Q: Which two sequences do we start from?
A: The target is a MerR-family DNA-binding transcriptional regulator from Bacillales, perhaps only one domain of it. The binder is a nanobody. Residues are counted sequentially along each chain, not by an antibody numbering scheme.
Target sequence: MKKDLTIKKAAAALGVHQDTVKYWEEQKLIPPARRNPGNGYRIYNIAEIREIAKSRGICANELESALAMM
Starting nanobody: EVQLVESGGGLVQPGGSLRLSCAASGGDFNIDNMGWFRQAPGKEREFVAAIRASDDYRAYADSVKGRFTISADNSKNTAYLQMNSLKPEDTAVYYCAKLRGGFPRDWGQGTLVTVSS

Predicted starting complex, target first:
Amino acid sequence: MKKDLTIKKAAAALGVHQDTVKYWEEQKLIPPARRNPGNGYRIYNIAEIREIAKSRGICANELESALAMM
Amino acid sequence: EVQLVESGGGLVQPGGSLRLSCAASGGDFNIDNMGWFRQAPGKEREFVAAIRASDDYRAYADSVKGRFTISADNSKNTAYLQMNSLKPEDTAVYYCAKLRGGFPRDWGQGTLVTVSS
Repeated sequence: MKKDLTIKKAAAALGVHQDTVKYWEEQKLIPPARRNPGNGYRIYNIAEIREIAKSRGICANELESALAMM
Repeated sequence: EVQLVESGGGLVQPGGSLRLSCAASGGDFNIDNMGWFRQAPGKEREFVAAIRASDDYRAYADSVKGRFTISADNSKNTAYLQMNSLKPEDTAVYYCAKLRGGFPRDWGQGTLVTVSS
């Protein structure tokens, strides 16, 4: 079962503030986030976070440290 | 400014054990968020283990779970990596790092671990 993360947790794993992730989405630098059907908030799984990191040039090996400490 | 110095590396046979140390110094330092990483020849640096000493939370890469143990001693400003049941694929330069938001920001110079017959 996939574990979904909030934008705050996803941004923390990426080493940025959540407003940066929103900006990237607004500028079409990353795909639009999936939304929690219950409250409409952005949600991310680990695979999506890895793809965002790849597209934004974030070091994949260091991302694993951040994900592990969540 | 923070300085990190790793020690304890060396040559060991498969199945053996080593304990790495990461001594922290400089400024008003504490070892709350520390990590270990490694880089094998020709490979990218990879995460090994991390500790958040404030709540004793510890995390490990799948490849080392059950064999490696990270710990910290705040009285000595030192983090440790106990490595048991070593395999040839554990051969690498091991680095400690101070973590901020889970990301390594300050690095040591590394200590070489060679696991070979």

Q: Where on the target does the nanobody sit, and how do we know?
A: The structures and binding effects discussed here are all computed; none has been measured. The modelled site is mostly helical: A12, A13 and L14, then N61 through M69, with G15 and M70 in loops. It is largely small and greasy, with E62 and E64 adding negative charge. On the binder, CDR3 residue F103 packs on A13, L14, G15, E62 and A66, while G102 hydrogen-bonds through its backbone to S65 and A66. In CDR2, the side chains of R52 and Y57 hydrogen-bond to the backbones of M69 and A68. Framework residues F37 and F47 pack around S65.

Q: Take a mutant with two changes, A59G in CDR2 and F103N in CDR3. How does it compare with the start?
A: Its predicted affinity is lower, so the start stays the incumbent. A59 packs on target A68, and F103 covers the patch around A13 and A66. The model finds no dependable placement for the mutant, so its new contacts can't be read. A likely reason is lost greasy surface, since G has no side chain and N is smaller and polar, but the two changes aren't separated.

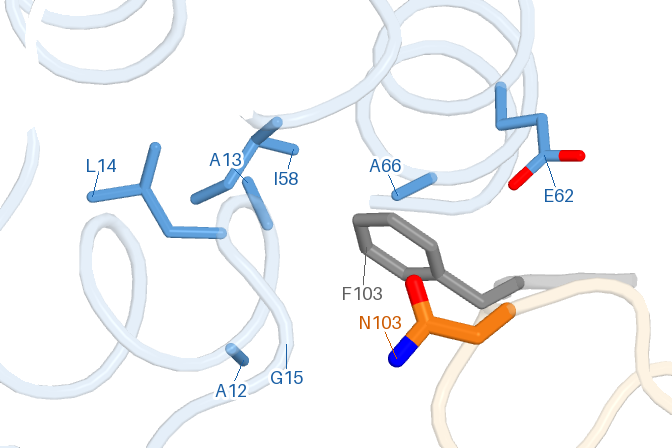
F103N in the binder, old side chain gray and new one orange, laid onto the earlier design's pose, with target residues A12, A13, L14, G15, E62 and A66 in blue. Dashes in these pictures mark polar contacts in a single prediction; the text goes by what most predictions agree on, which may be fewer bonds.

Q: What about G101R with F103H, neighbours in CDR3?
A: This mutant scores far above the start and becomes the incumbent, carrying both changes. H103 still packs on A13, E62 and A66, gives up L14 and G15, and gains a side-chain hydrogen bond to the backbone of A13. R101 only grazes A66, much as G101 did. Perhaps H helps by being both aromatic and polar, though the pair was tried together and R101 may contribute.

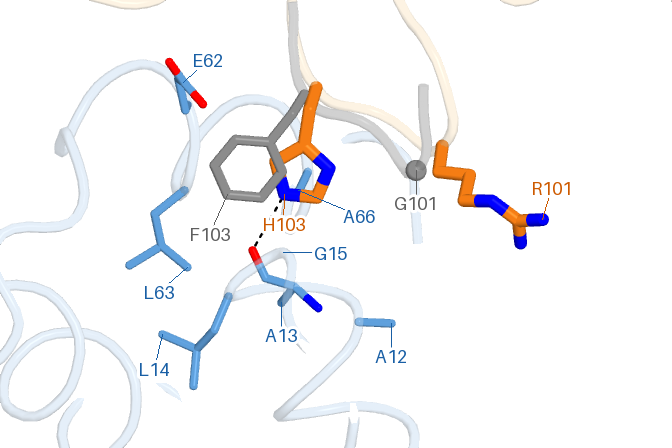
F103H and G101R in the binder, near target residues A12, A13, E62 and A66.

Q: Now R52K and Y57H, both in CDR2?
A: Computed binding goes down, and the incumbent stands. H57 keeps what Y57 had, a side-chain hydrogen bond to the backbone of A68 and packing on M69. K52, however, loses R52's hydrogen bond to the backbone of M69 and merely brushes that residue. The contacts therefore point towards R52K as the weaker change, without proving it.

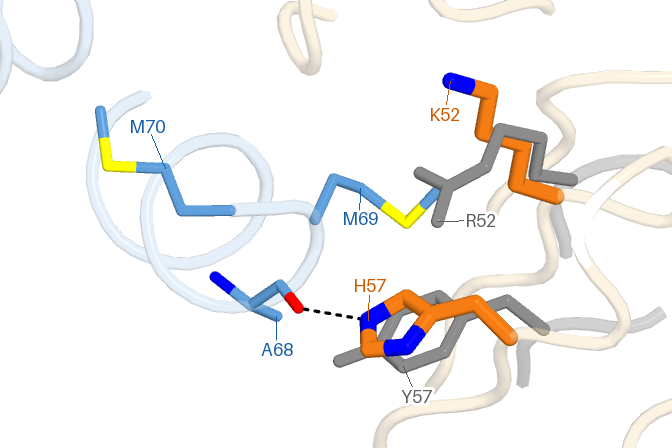
Y57H and R52K in the binder, near target residues A68, M69 and M70.

Q: And G102Y alone, in the middle of CDR3?
A: That single change is predicted to weaken binding severely, so it is dropped. G102 lies against the target helix, its backbone hydrogen-bonded to S65 and A66. With Y there, the model no longer settles on a reliable pose. The likely problem is size: a large ring where there was no side chain at all.

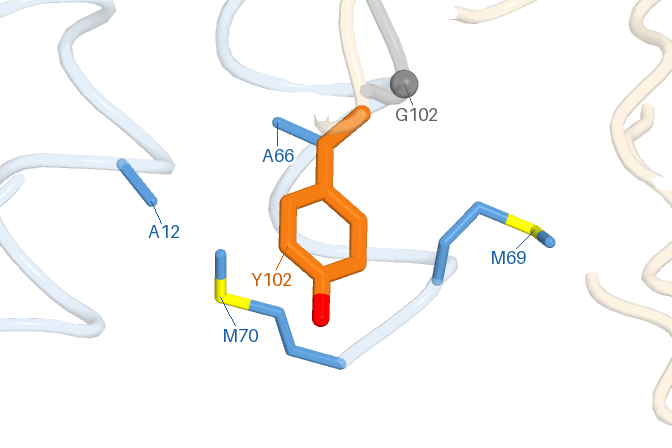
G102Y in the binder, near target residues A12, A66, M69 and M70.

Q: Would P at that position fare differently, in a mutant with R101K and G102P?
A: No, it scores far below the incumbent, which is kept. Again no trustworthy pose emerges, so the fate of G102's backbone bonds to S65 and A66 is unknown. R101 had only a slight contact with A66 and K keeps its positive charge, so G102P is the likelier culprit, again by adding bulk. The pair doesn't settle it.

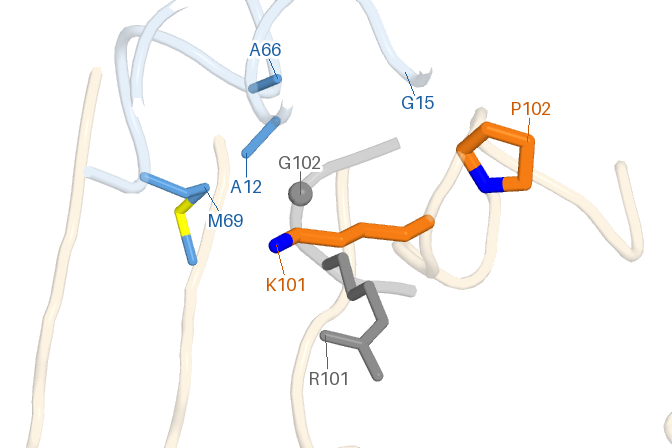
G102P and R101K in the binder, laid onto the earlier design's pose, near target residues A12, G15, A66 and M69.

Q: Moving to CDR1, what does N33E do?
A: It is predicted to strengthen binding, and E33 joins the incumbent. N33 just touched M69, whereas E33 packs on it, plausibly because its side chain is longer. H103 shifts too: its side chain gains a hydrogen bond to the backbone of A12 but no longer packs on A13 or E62.

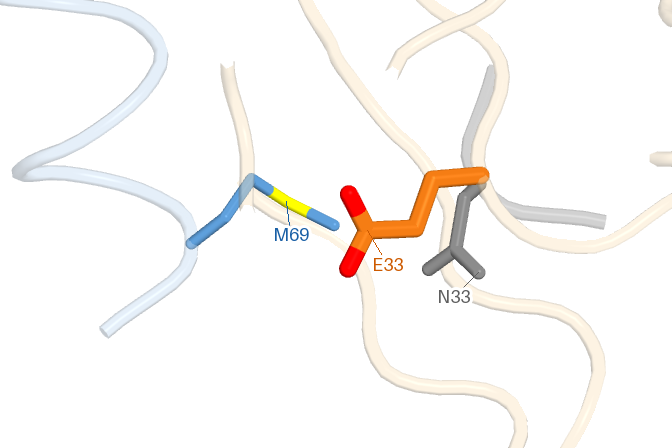
N33E in the binder, near target residue M69.

Q: F29S is also in CDR1. Does it matter?
A: Hardly: predicted affinity is about the same, and the incumbent keeps F29. Neither F29 nor S29 has a steady contact with the target, which fits the flat result even though a large aromatic side chain gives way to a small polar one.

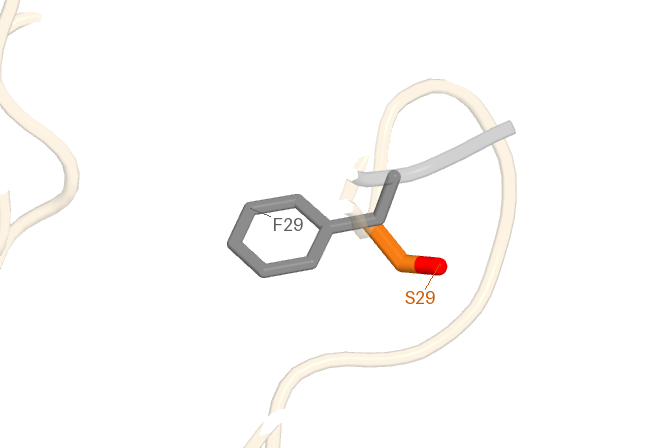
F29S in the binder, with no target residue close enough to be drawn.

Q: Next, a mutant with four changes: R52S in CDR2, and L99A, G102Y and P104Y in CDR3?
A: Computed binding falls a long way, and none of the four is kept. The nanobody takes up a different pose. Y102 now packs on L5 and M70, and Y104 packs on L67 and A68 and hydrogen-bonds to R50, E64 and L67. Lost are R52's bond to M69, G102's backbone bonds to S65 and A66, and P104's packing on E62. The new contacts look substantial, so they don't explain the drop by themselves, and the four changes can't be ranked.

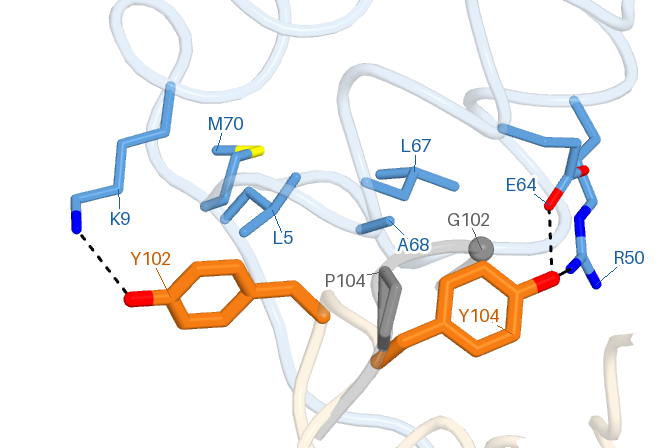
G102Y and P104Y in the binder, with the old binder laid onto the new pose, near target residues L5, R50, E64, L67, A68 and M70.

Q: H103 has become a polar contact. What if it turns greasy, H103L?
A: Predicted affinity is far lower, and H103 stays. Its side chain hydrogen-bonds to the backbone of A12 and packs on A66. L can't make that hydrogen bond and isn't aromatic, which may be why the model finds no convincing pose for the mutant.

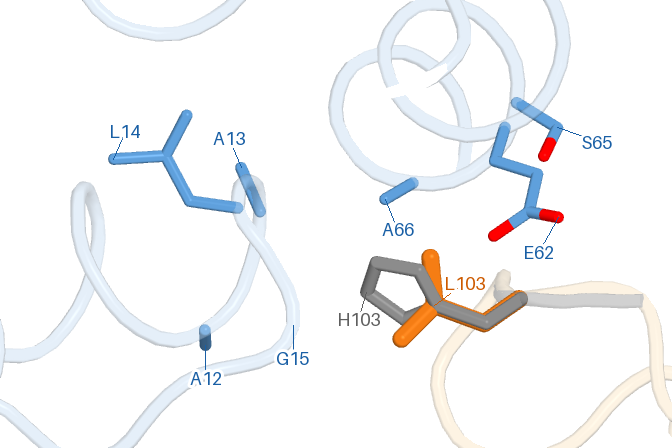
H103L in the binder, near target residues A12, A13, E62, S65 and A66.

Q: Y failed at 102. Does F, without the hydroxyl, get by as G102F?
A: It doesn't; the mutant scores far below the incumbent. The pose is unreliable here too, so what becomes of the backbone bonds to S65 and A66 is unclear. Since Y and F each fail alone, the bulk they share is a better suspect than the hydroxyl.

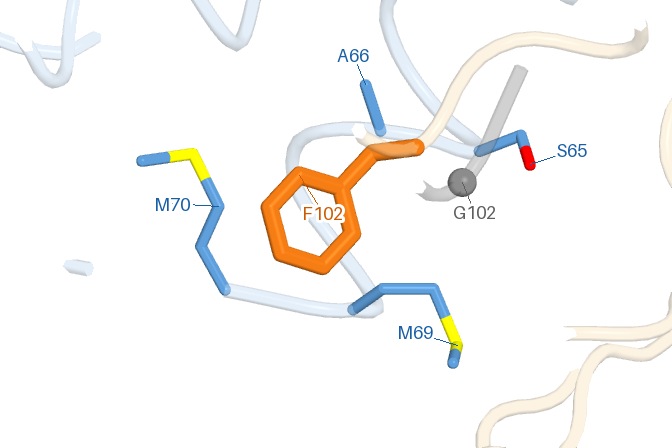
G102F in the binder, near target residues S65, A66, M69 and M70.

Q: Here is another group: I31V in CDR1, with A50G, A53T and Y57H in CDR2?
A: This one is predicted to boost binding, and all four changes enter the incumbent. The contacts don't say why. H57 keeps Y57's hydrogen bond to the backbone of A68 and its packing on M69, while G50 and E33 now touch M69 only lightly. Residues 31 and 53 have no steady target contact before or after. No single change can take the credit, but Y57H is evidently tolerated in this company.

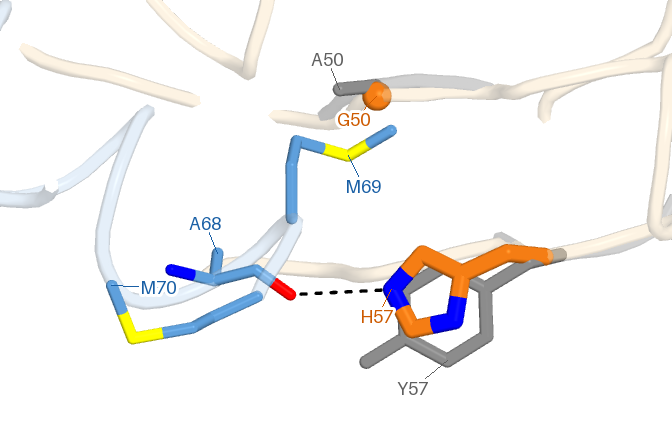
Y57H and A50G in the binder, near target residues A68, M69 and M70.

Q: L99 in CDR3 makes only light contact with S65 and M69. Can L99G pass?
A: No, computed binding drops sharply, and L99 remains. The mutant has no dependable pose. Such light contacts hardly account for so large a loss; perhaps the greasy bulk of L99 matters more for supporting the loop than for touching the target.

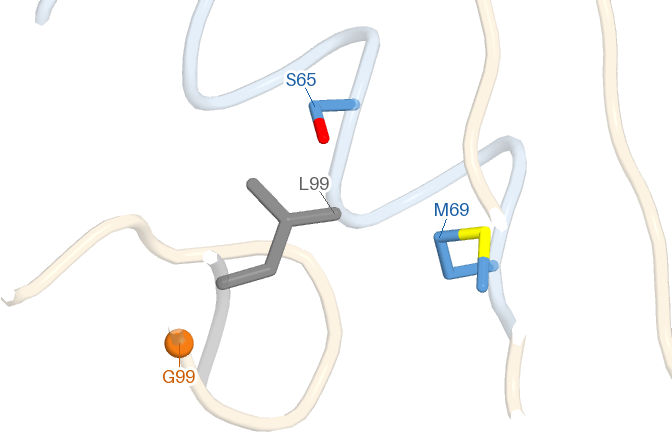
L99G in the binder, near target residues S65 and M69.

Q: And I51F and H57I in CDR2, together with G102Y and H103L in CDR3?
A: The mutant is predicted to bind far more weakly, so nothing carries over. No firm pose is found. G102Y and H103L each did badly alone in earlier incumbents, which may be enough to explain this. H57I also removes a side chain that hydrogen-bonds to the backbone of A68, but its own effect, like that of I51F, stays hidden.

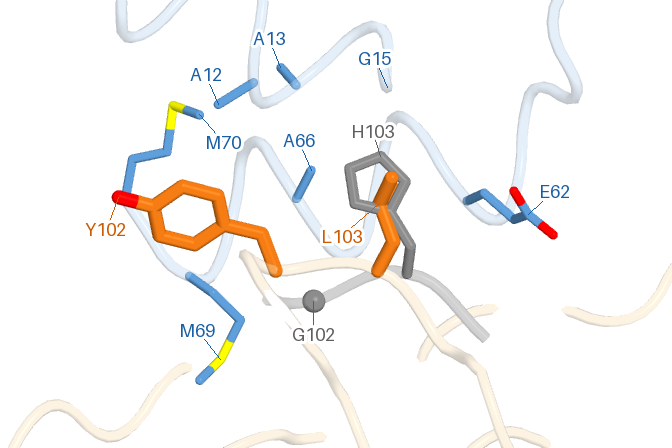
H103L and G102Y in the binder, near target residues A12, A13, E62, A66, M69 and M70.

Q: Perhaps 102 accepts something tiny. What of G102A with P104S?
A: This pair also scores far below the incumbent. G102 offers its backbone bonds to S65 and A66, and P104 packs on E62; the mutant's pose is too uncertain to show what survives. Even a methyl group may be too much at 102, but P104S could share the blame.

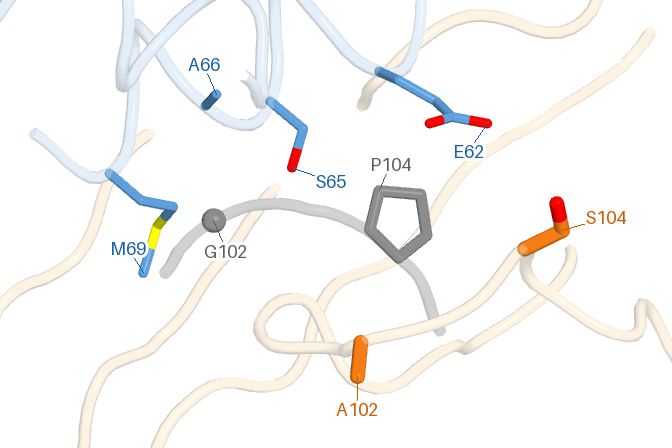
G102A and P104S in the binder, laid onto the earlier design's pose, near target residues E62, S65, A66 and M69.

Q: What about E33V in CDR1, R52V and A59I in CDR2, and P104K in CDR3?
A: Predicted affinity is much lower, and all four are left behind. The model gives no reliable pose. V52 can't replace the side-chain hydrogen bond from R52 to the backbone of M69, which is one plausible cause. A59's packing on A68 and P104's on E62 were also disturbed, so the loss can't be assigned.

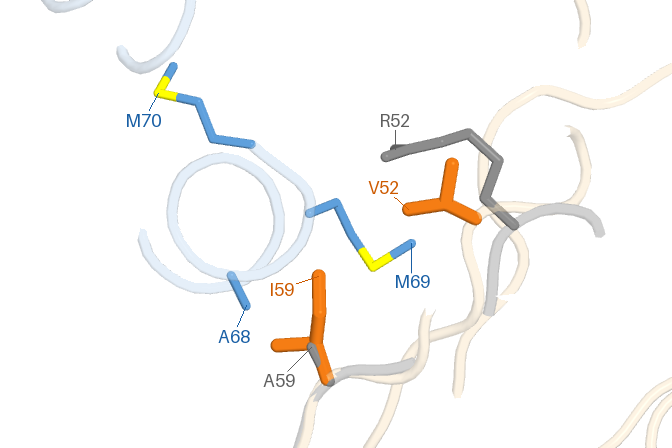
A59I and R52V in the binder, laid onto the earlier design's pose, near target residues A68, M69 and M70.

Q: And G50A, which restores the original residue, with H103L?
A: It is predicted to diminish binding greatly, and the incumbent holds. H103 bonds through its side chain to the backbones of A12 and A13 and packs on A66; G50 barely reaches M69. With no clear pose to read, H103L is the likelier cause, since it also failed alone.

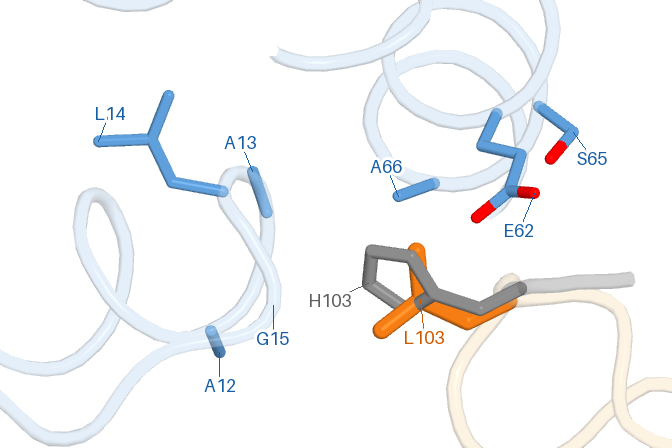
H103L in the binder, near target residues A12, A13, E62, S65 and A66.

Q: Which design stands at the end?
A: The one carrying I31V, N33E, A50G, A53T, Y57H, G101R and F103H. It scores far above the start, and its modelled interface is held with moderate confidence.
Final nanobody: EVQLVESGGGLVQPGGSLRLSCAASGGDFNVDEMGWFRQAPGKEREFVAGIRTSDDHRAYADSVKGRFTISADNSKNTAYLQMNSLKPEDTAVYYCAKLRRGHPRDWGQGTLVTVSS

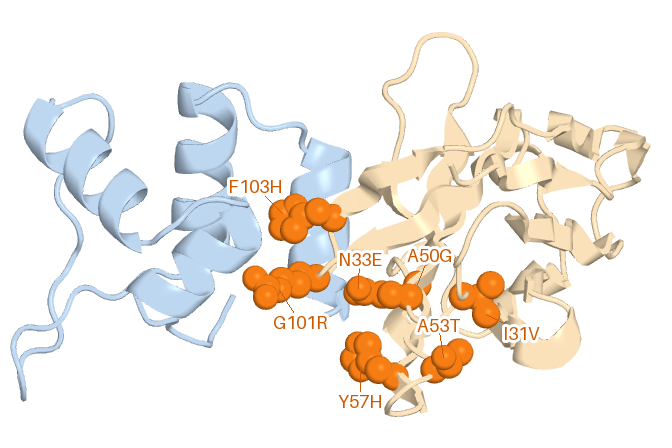
The whole final complex, target pale blue and binder pale orange, with the side chains that differ from the start as orange spheres.

Q: So what does this target want from a binder?
A: The predictions favor a close-fitting CDR3. Position 102 should stay G, its backbone bonded to S65 and A66: Y and F fail alone, and P and A fail in pairs. Position 103 favors an aromatic side chain, with H, which can also bond to the backbones of A12 and A13, preferred over F in a paired change; L fails alone. L99 should keep its greasy bulk, as G fails there.

In CDR2, R52 looks worth keeping for its bond to the backbone of M69, though K, S and V were tried only alongside other changes. Position 57 suits Y or H, either of which can bond to the backbone of A68 and pack on M69. In CDR1, E is favored over N at 33, while 29 seems free to vary. A59 and P104 are best left alone, with the caution that their replacements were never tested singly. Above all, avoid adding bulk at 102 or giving up the polar, aromatic side chain at 103.